# A nanobody against a Streptomyces helix-turn-helix protein

The target is a helix-turn-helix domain-containing protein from Streptomyces, possibly a single domain of it, with the sequence: MLRLATDVLREKATEAGHETQEDIAGHAGIDRSALSRLMAGHTTPTLATVRRLAMAYGVPMDDLVIERVPVKATGAPKVHGRPEPVQRVPA

The starting binder is a nanobody (VHH): QVQLVESGGGLVQAGGSLRLSCAASGSIDYIYNMGWYRQAPGKQRELVAAIYGYGKLRYADSVKGRFTLSRDNAKNTVYLQMNSLKPEDTAVYYCNVVSNGNYWGQGTQVTVSS

Here is the predicted structure of the unmutated complex.
Amino acid sequence: MLRLATDVLREKATEAGHETQEDIAGHAGIDRSALSRLMAGHTTPTLATVRRLAMAYGVPMDDLVIERVPVKATGAPKVHGRPEPVQRVPA
Amino acid sequence: QVQLVESGGGLVQAGGSLRLSCAASGSIDYIYNMGWYRQAPGKQRELVAAIYGYGKLRYADSVKGRFTLSRDNAKNTVYLQMNSLKPEDTAVYYCNVVSNGNYWGQGTQVTVSS
Repeated sequence: MLRLATDVLREKATEAGHETQEDIAGHAGIDRSALSRLMAGHTTPTLATVRRLAMAYGVPMDDLVIERVPVKATGAPKVHGRPEPVQRVPA
Repeated sequence: QVQLVESGGGLVQAGGSLRLSCAASGSIDYIYNMGWYRQAPGKQRELVAAIYGYGKLRYADSVKGRFTLSRDNAKNTVYLQMNSLKPEDTAVYYCNVVSNGNYWGQGTQVTVSS
């Protein structure tokens, strides 16, 4: 799954004196509620949103997008109600 | 496609005033953000003041009450009125406009002497 690279965005926002998500959204011209969901890792960013953030902060688009692998996709078995420390089974 | 012309910088004594202007021209569809940043020697560029879409104003804490940002929409021009200037306000001031791209001015020097 593709997600926003939130650490990169936070670093650039801090350098620019943008202290809140409202500052980030206002600077880049994107919807604040959509940014909130992106920063929480709940949604996949659209190409348009990645482009706006990249332009607004002078960051390559590739630096703003990361590939996330769901825990179940790693093959780790789900254990009873309380998770064990996850170890990759024979890969 | 968008050109920014900054003016109004210069040398002023502490306690004095300056007014910066930044006129945007060219192919401008919609302006999401206009504002001023500054960079002193050996320091990172920092936000001074910005107008976000629909007129929302943002000021750095260090300039609140002393600087006033305003906009003339008919001229796509933003102004920074700087009052009660201090030596620590000495920097190159850059205009920034975010529209169909992110555009920066060449910078205008502001020097505040003791």

The site spans two largely helical stretches of the target, roughly T14 to R32 and R51 to G58, with loop residues at G17, H18, G29, I30 and G58. Numbering is sequential along each chain and follows no antibody scheme. All structures and binding outcomes here are computed rather than measured. Each trial mutates the best design so far and is compared with it.

## The three binder loops

Trial 1 makes N102Q in CDR3, and under this variant interaction with the target is predicted to be disfavoured. The mutation keeps the amide and lengthens the side chain by one carbon. Neither the starting design nor the variant has a reliable placement on the target, so contacts cannot explain the result.

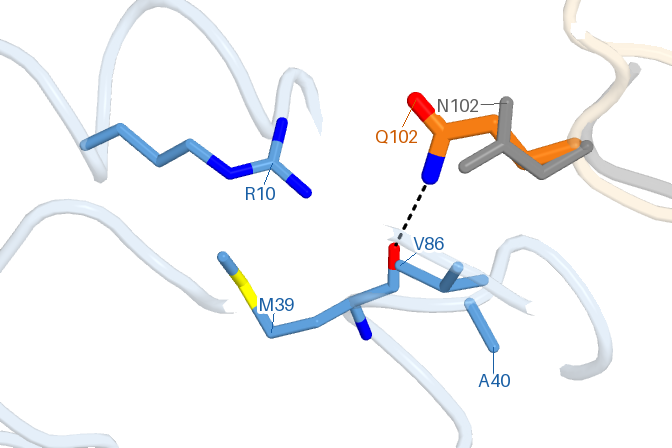
N102Q with target R10, M39, A40 and V86, the old binder laid onto the new pose; the old side chain is gray, the new one orange and the target blue. Each close-up shows one of several predicted models, with close polar atoms joined by dashes; only those that persist from model to model count as bonds in the text.

Trial 2 combines N33L in CDR1 with V98Y in CDR3, which pushes predicted binding downward. Both positions become bulkier, and position 33 loses its polar group. The placement stays uncertain, and neither mutation can be singled out.

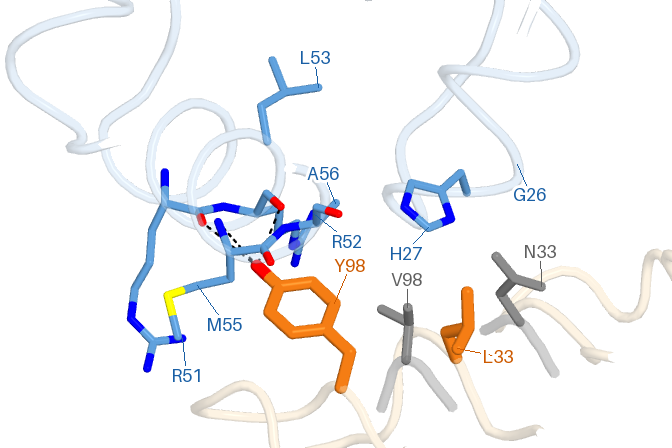
N33L/V98Y with target G26, H27, R52, M55 and A56.

Trial 3 sets R58K, in CDR2, against the starting design, and the computed outcome is negative for binding. Lysine keeps the positive charge but offers fewer hydrogen-bond donors. Again there is no dependable interface to interpret.

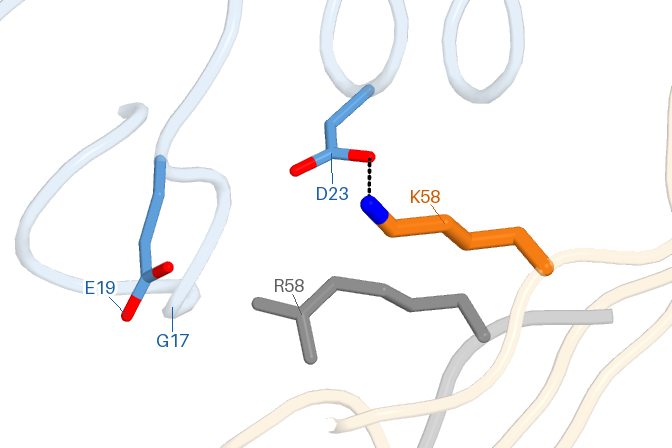
R58K with target G17, E19 and D23.

Trial 4 makes N102M, and interaction is expected to be disfavoured. A flexible hydrophobic side chain in place of the CDR3 amide leaves the binding mode unresolved. The starting design remains the best design so far.

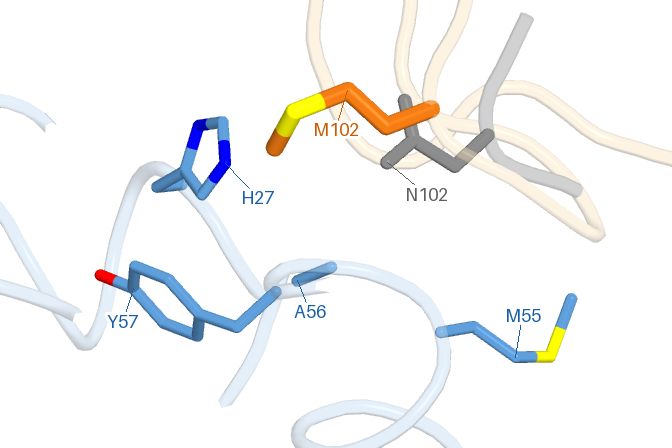
N102M with target H27, M55, A56 and Y57.

Trial 5 pairs Y32L with N33S in CDR1, which pushes predicted binding upward. The nanobody now has a well-defined position. Binder S33 lies against target H27 and hydrogen-bonds to its backbone, while binder L32 grazes target G26, H27, A28 and M55. Smaller side chains may let the loop approach this helix end, although their contributions cannot be separated. Both mutations are carried forward.

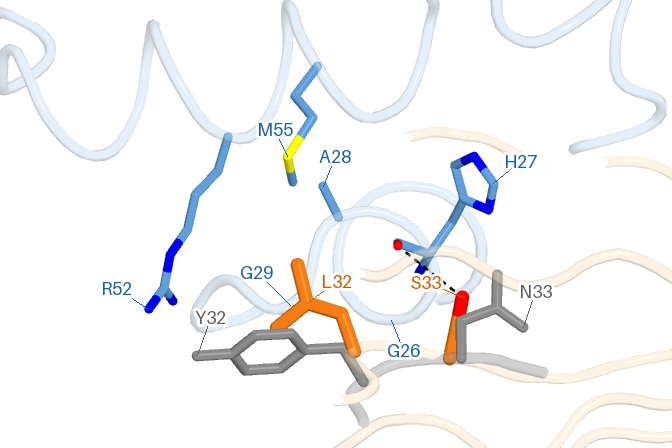
Y32L/N33S with target G26, H27, A28, G29, R52 and M55.

## CDR2 and the target's acidic pair

Trial 6 tests R58K on this new background, and the computed outcome is roughly flat. Lysine forms a salt bridge with target D23, just as arginine does, which suggests that the charge matters more than the group carrying it. The binder keeps R58.

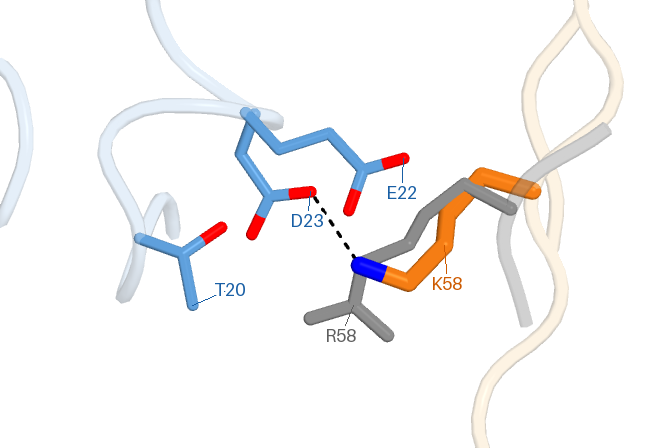
R58K with target T20, E22 and D23.

Trial 7 makes K56L in CDR2, and interaction is predicted to be favoured. The lysine's salt bridge with target E22 gives way to a glancing leucine contact. Elsewhere, binder L32 comes to rest on target R52, and framework Y37 on target A16. Exposed salt bridges often contribute little because water competes for both charges, so the added packing may outweigh the loss. K56L is kept.

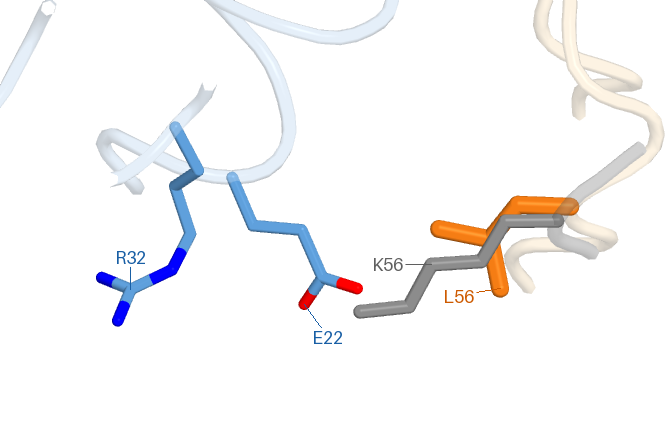
K56L with target E22 and R32.

## The surroundings of target H27

Trial 8 joins G53N in CDR2 to V98A in CDR3, which pushes modelled binding downward. Binder N53 only skims target G26, as glycine did, and A98 meets target H27 and A56, as valine did. Binder L32 shifts from target R52 to A28, S33 gains a hydrogen bond to H27, and N102 reaches target Y57. Alanine may fill its space less well, but the contacts give no clear explanation. The variant is dropped.

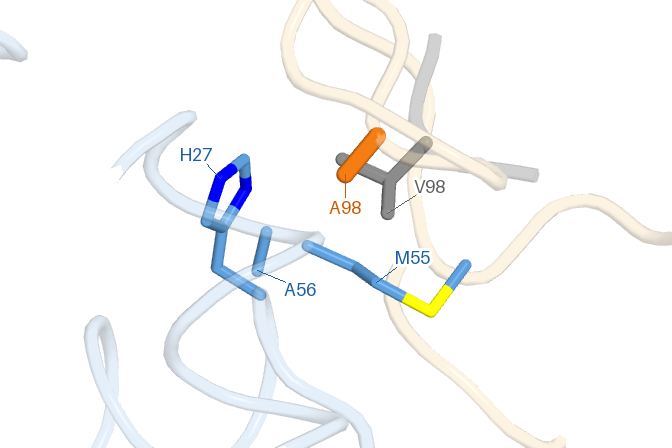
V98A with target H27, M55 and A56.

Trial 9 compares V98N with the best design so far, and the computed outcome is positive for binding. Asparagine preserves the packing against target H27 and A56 and adds a hydrogen bond to the H27 backbone. Binder S33 also gains a hydrogen bond to H27, and framework W104 settles on target A16. Helix ends expose backbone groups that need partners, which probably explains why a small amide suits this position. V98N is carried forward.

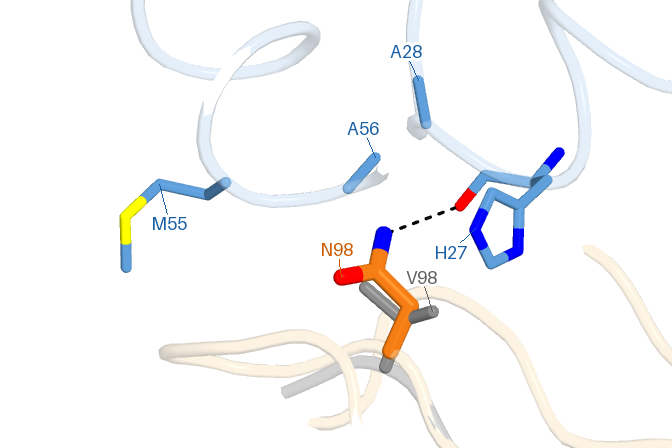
V98N with target H27, A28, M55 and A56.

Trial 10 makes L32S/N98V, and interaction is predicted to be strongly disfavoured. Binder S32 trades the leucine's packing on target R52 for a hydrogen bond to the H27 backbone, while valine loses the one made by N98. Binder S33 also loses a hydrogen bond to H27, and framework Y37 and R45 leave target A16. The serine's new bond evidently does not offset these losses, and the pair is discarded.

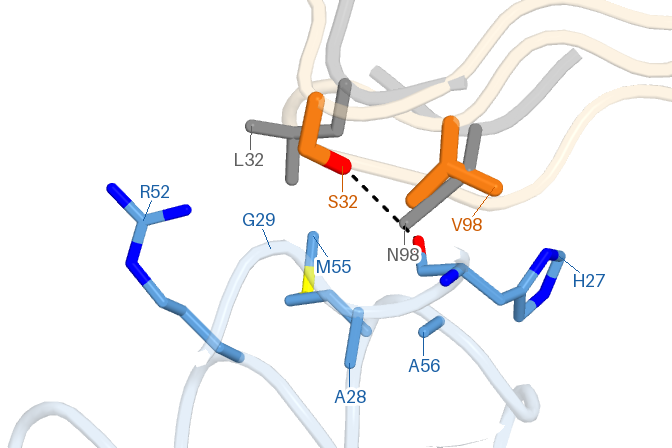
L32S/N98V with target H27, A28, G29, R52, M55 and A56.

## The loops along the target's D23 to A28 helix

Trial 11 combines L32S with Y52F in CDR2, which moves predicted binding essentially nowhere. Binder S32 again exchanges target R52 for the H27 backbone. Binder F52 lacks the tyrosine's hydrogen bond to target D23, but still covers D23, G26 and H27 and also reaches H18. Binder G53 and Y54 engage target G26, and L47 meets target G17, while Y37 and R45 lose their packing around target A16 and H18. Gains and losses appear to cancel, and neither mutation is adopted.

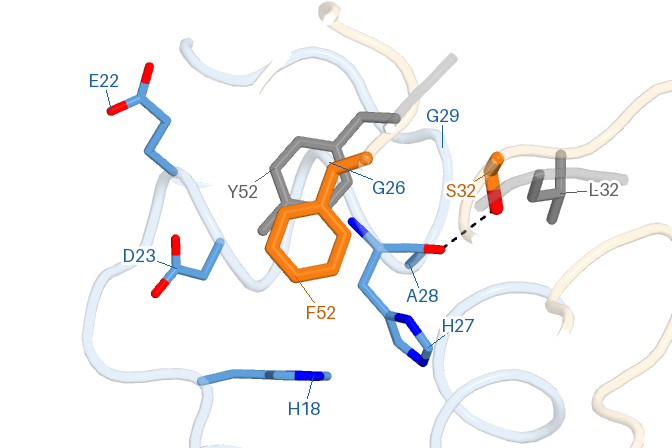
L32S/Y52F with target H18, D23, G26, H27 and A28.

Trial 12 sets Y52F with G101M, in CDR3, against the best design so far, and the computed outcome is negative. The phenyl ring keeps its packing without the hydrogen bond to target D23, and methionine, like glycine, only brushes target M55. The cost could lie in the missing hydroxyl or in the loss of a flexible glycine. The pair is not kept.

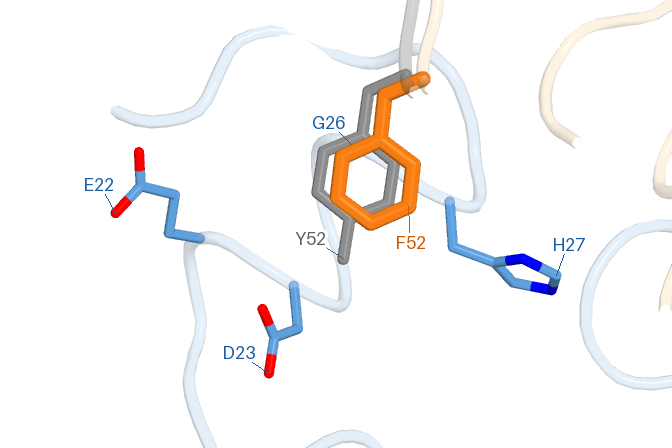
Y52F with target E22, D23, G26 and H27.

Trial 13 makes Y54N in CDR2, and interaction is expected to be about unaffected. Neither side chain holds a lasting contact with the target in this design, which fits the indifference. The binder keeps Y54.

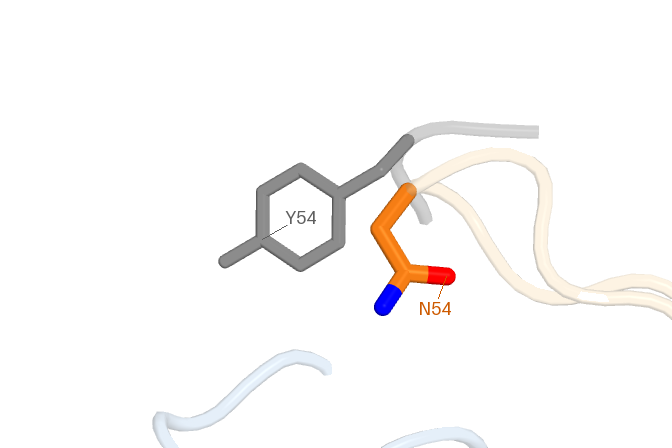
Y54N, with no target residue close enough to be drawn.

Trial 14 pairs G53S with N98I, which pushes predicted binding downward. Binder S53 only grazes target G26 and G29. Isoleucine stays against target H27 but loses the backbone hydrogen bond and the packing on A56. Binder S33 and Y37 also lose contacts, although L56 gains target E22 and N102 gains M55. Removing the amide is a plausible cause, but it is not isolated here, and the variant is set aside.

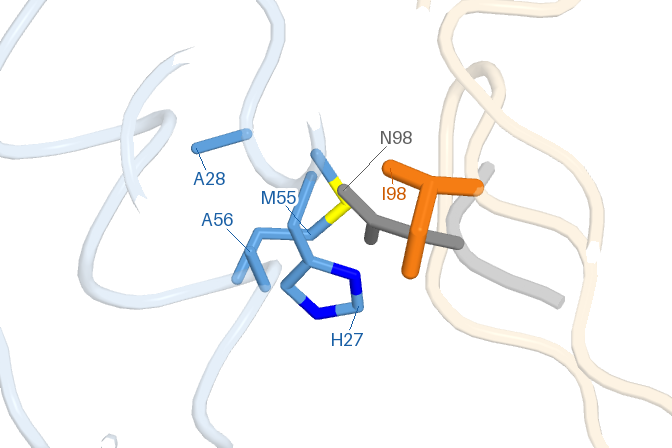
N98I with target H27, A28, M55 and A56.

Trial 15 tests Y52I/G101E, and the computed outcome is strongly negative, with no reliable placement remaining. Branched isoleucine may be unable to replace a flat ring across target D23, G26 and H27. Alternatively, the new charge may disturb CDR3 beside target M55. Neither mutation is retained.

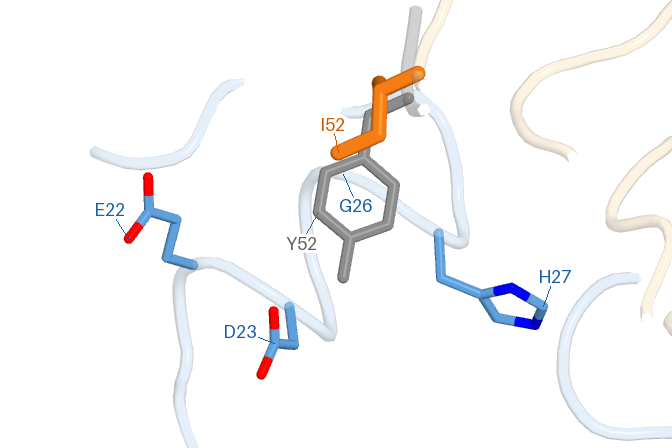
Y52I with target E22, D23, G26 and H27, the variant laid onto the earlier design's pose.

Trial 16 makes L32S alone, and interaction is predicted to be disfavoured. The hydrogen bond to the target's H27 backbone seems worth less than leucine's packing on target R52, whose long side chain offers a nonpolar surface. Since L32S/Y52F is about neutral on the same background, Y52F may be compensating in that pair. L32 stays.

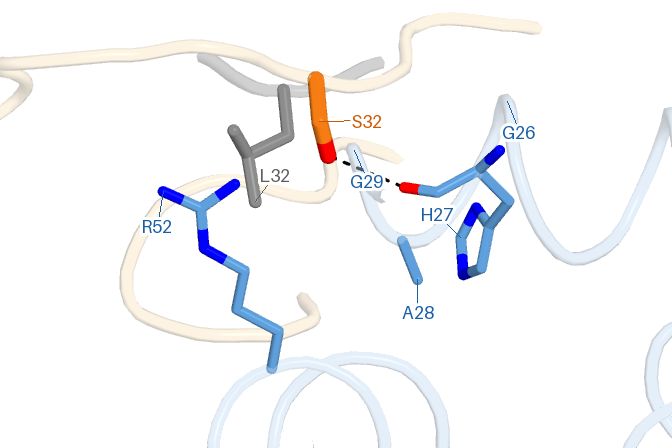
L32S with target G26, H27, A28, G29 and R52.

Trial 17 combines Y52F with G53S, which pushes predicted binding upward. Binder F52 gives up the hydrogen bond to target D23 while keeping the ring's packing. Binder S53 now hydrogen-bonds to the backbone of target G26 through both its main chain and its side chain. It makes no such bonds in the G53S/N98I variant, so the benefit probably depends on the surrounding residues. Both mutations are carried forward.

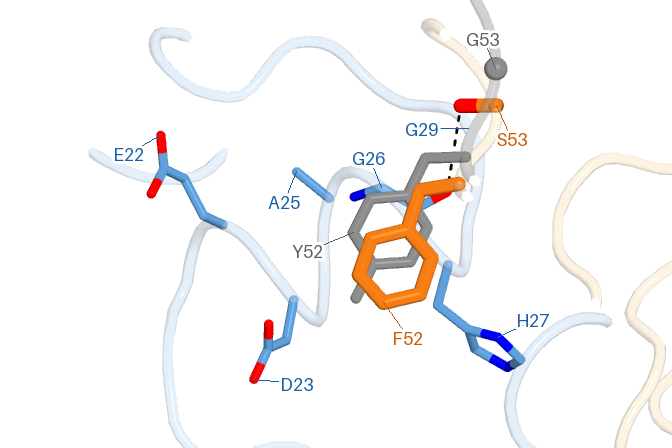
Y52F/G53S with target D23, A25, G26, H27 and G29.

Trial 18 compares L32S/Y54N with this new design, and the computed outcome is negative. Binder Y54 now lies on target A25 and G26, and asparagine exchanges that packing for a hydrogen bond to the backbone of target E22. Binder S32 replaces leucine's light contacts with its usual bond to H27. Binder Y37 and R45 lose their packing, while L47 and L56 gain some. L32S may account for the decline by itself, so the cost of Y54N is uncertain. The pair is dropped.

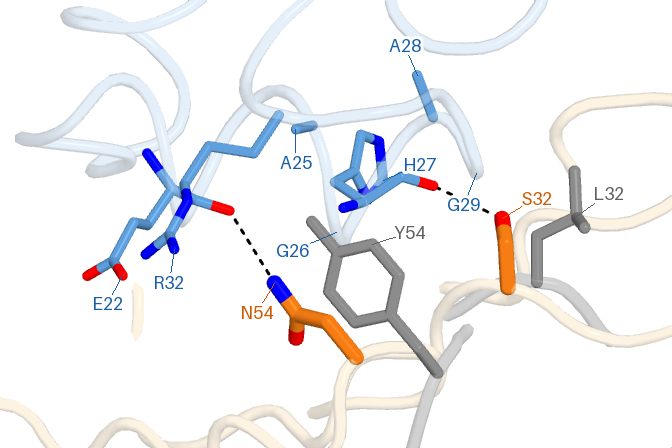
L32S/Y54N with target E22, A25, G26, H27 and A28.

Trial 19 makes N98V alone, and interaction is predicted to be strongly disfavoured. Valine still meets target A56 but loses both the hydrogen bond and the packing at H27. Framework Y37, R45 and L47 lose contacts with target H18, A16 and G17, respectively, and added packing by binder L56 and R58 does not compensate. N98 appears to help seat the whole nanobody, and it is retained.

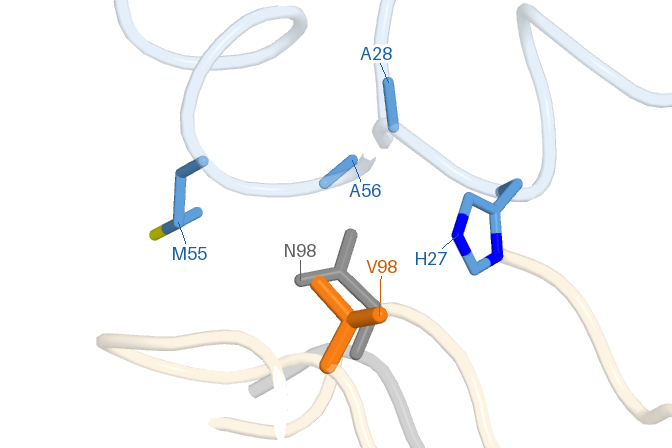
N98V with target H27, A28, M55 and A56.

## The interface as a whole

The best design overall comes from trial 17 and carries Y32L/N33S/Y52F/G53S/K56L/V98N. Its interface is confidently modelled, and its predicted binding is far better than that of the start.

Its sequence is: QVQLVESGGGLVQAGGSLRLSCAASGSIDYILSMGWYRQAPGKQRELVAAIFSYGLLRYADSVKGRFTLSRDNAKNTVYLQMNSLKPEDTAVYYCNVNSNGNYWGQGTQVTVSS

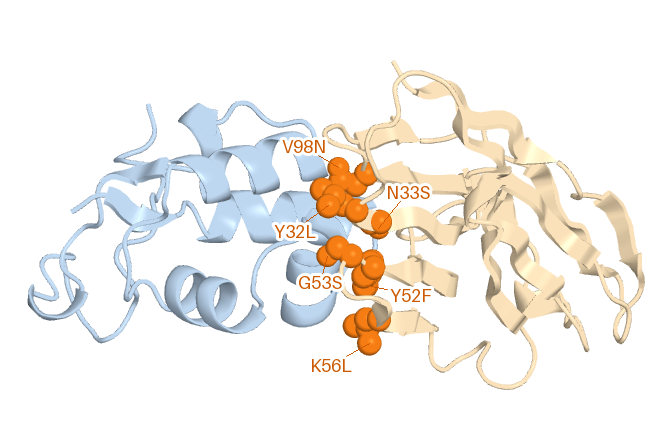
The final complex, with the target pale blue, the binder pale orange and the side chains that differ from the start as orange spheres.

The predictions favour a binder that surrounds the helix end at target G26 and H27 with small polar side chains. The clearest preference is for asparagine at binder position 98, supported by serines at 33 and 53, which are tested only in combinations. An aromatic ring at 52 covers target D23, G26 and H27, and phenylalanine serves when paired with S53. Leucine is preferred to serine at 32 and to lysine at 56, while either arginine or lysine at 58 pairs with target D23.

On the flanks, framework Y37, R45, L47 and W104, all left unmutated, hold target A16 to H18, and binder N102 hydrogen-bonds to the backbone of target M55 and A56. The predictions argue against hydrophobic replacements for N98 and, less firmly, against losing the ring at 52 or replacing G101. They also caution against designing for every possible polar contact, since a hydrogen bond from position 32 and a salt bridge from position 56 both fare worse than a leucine.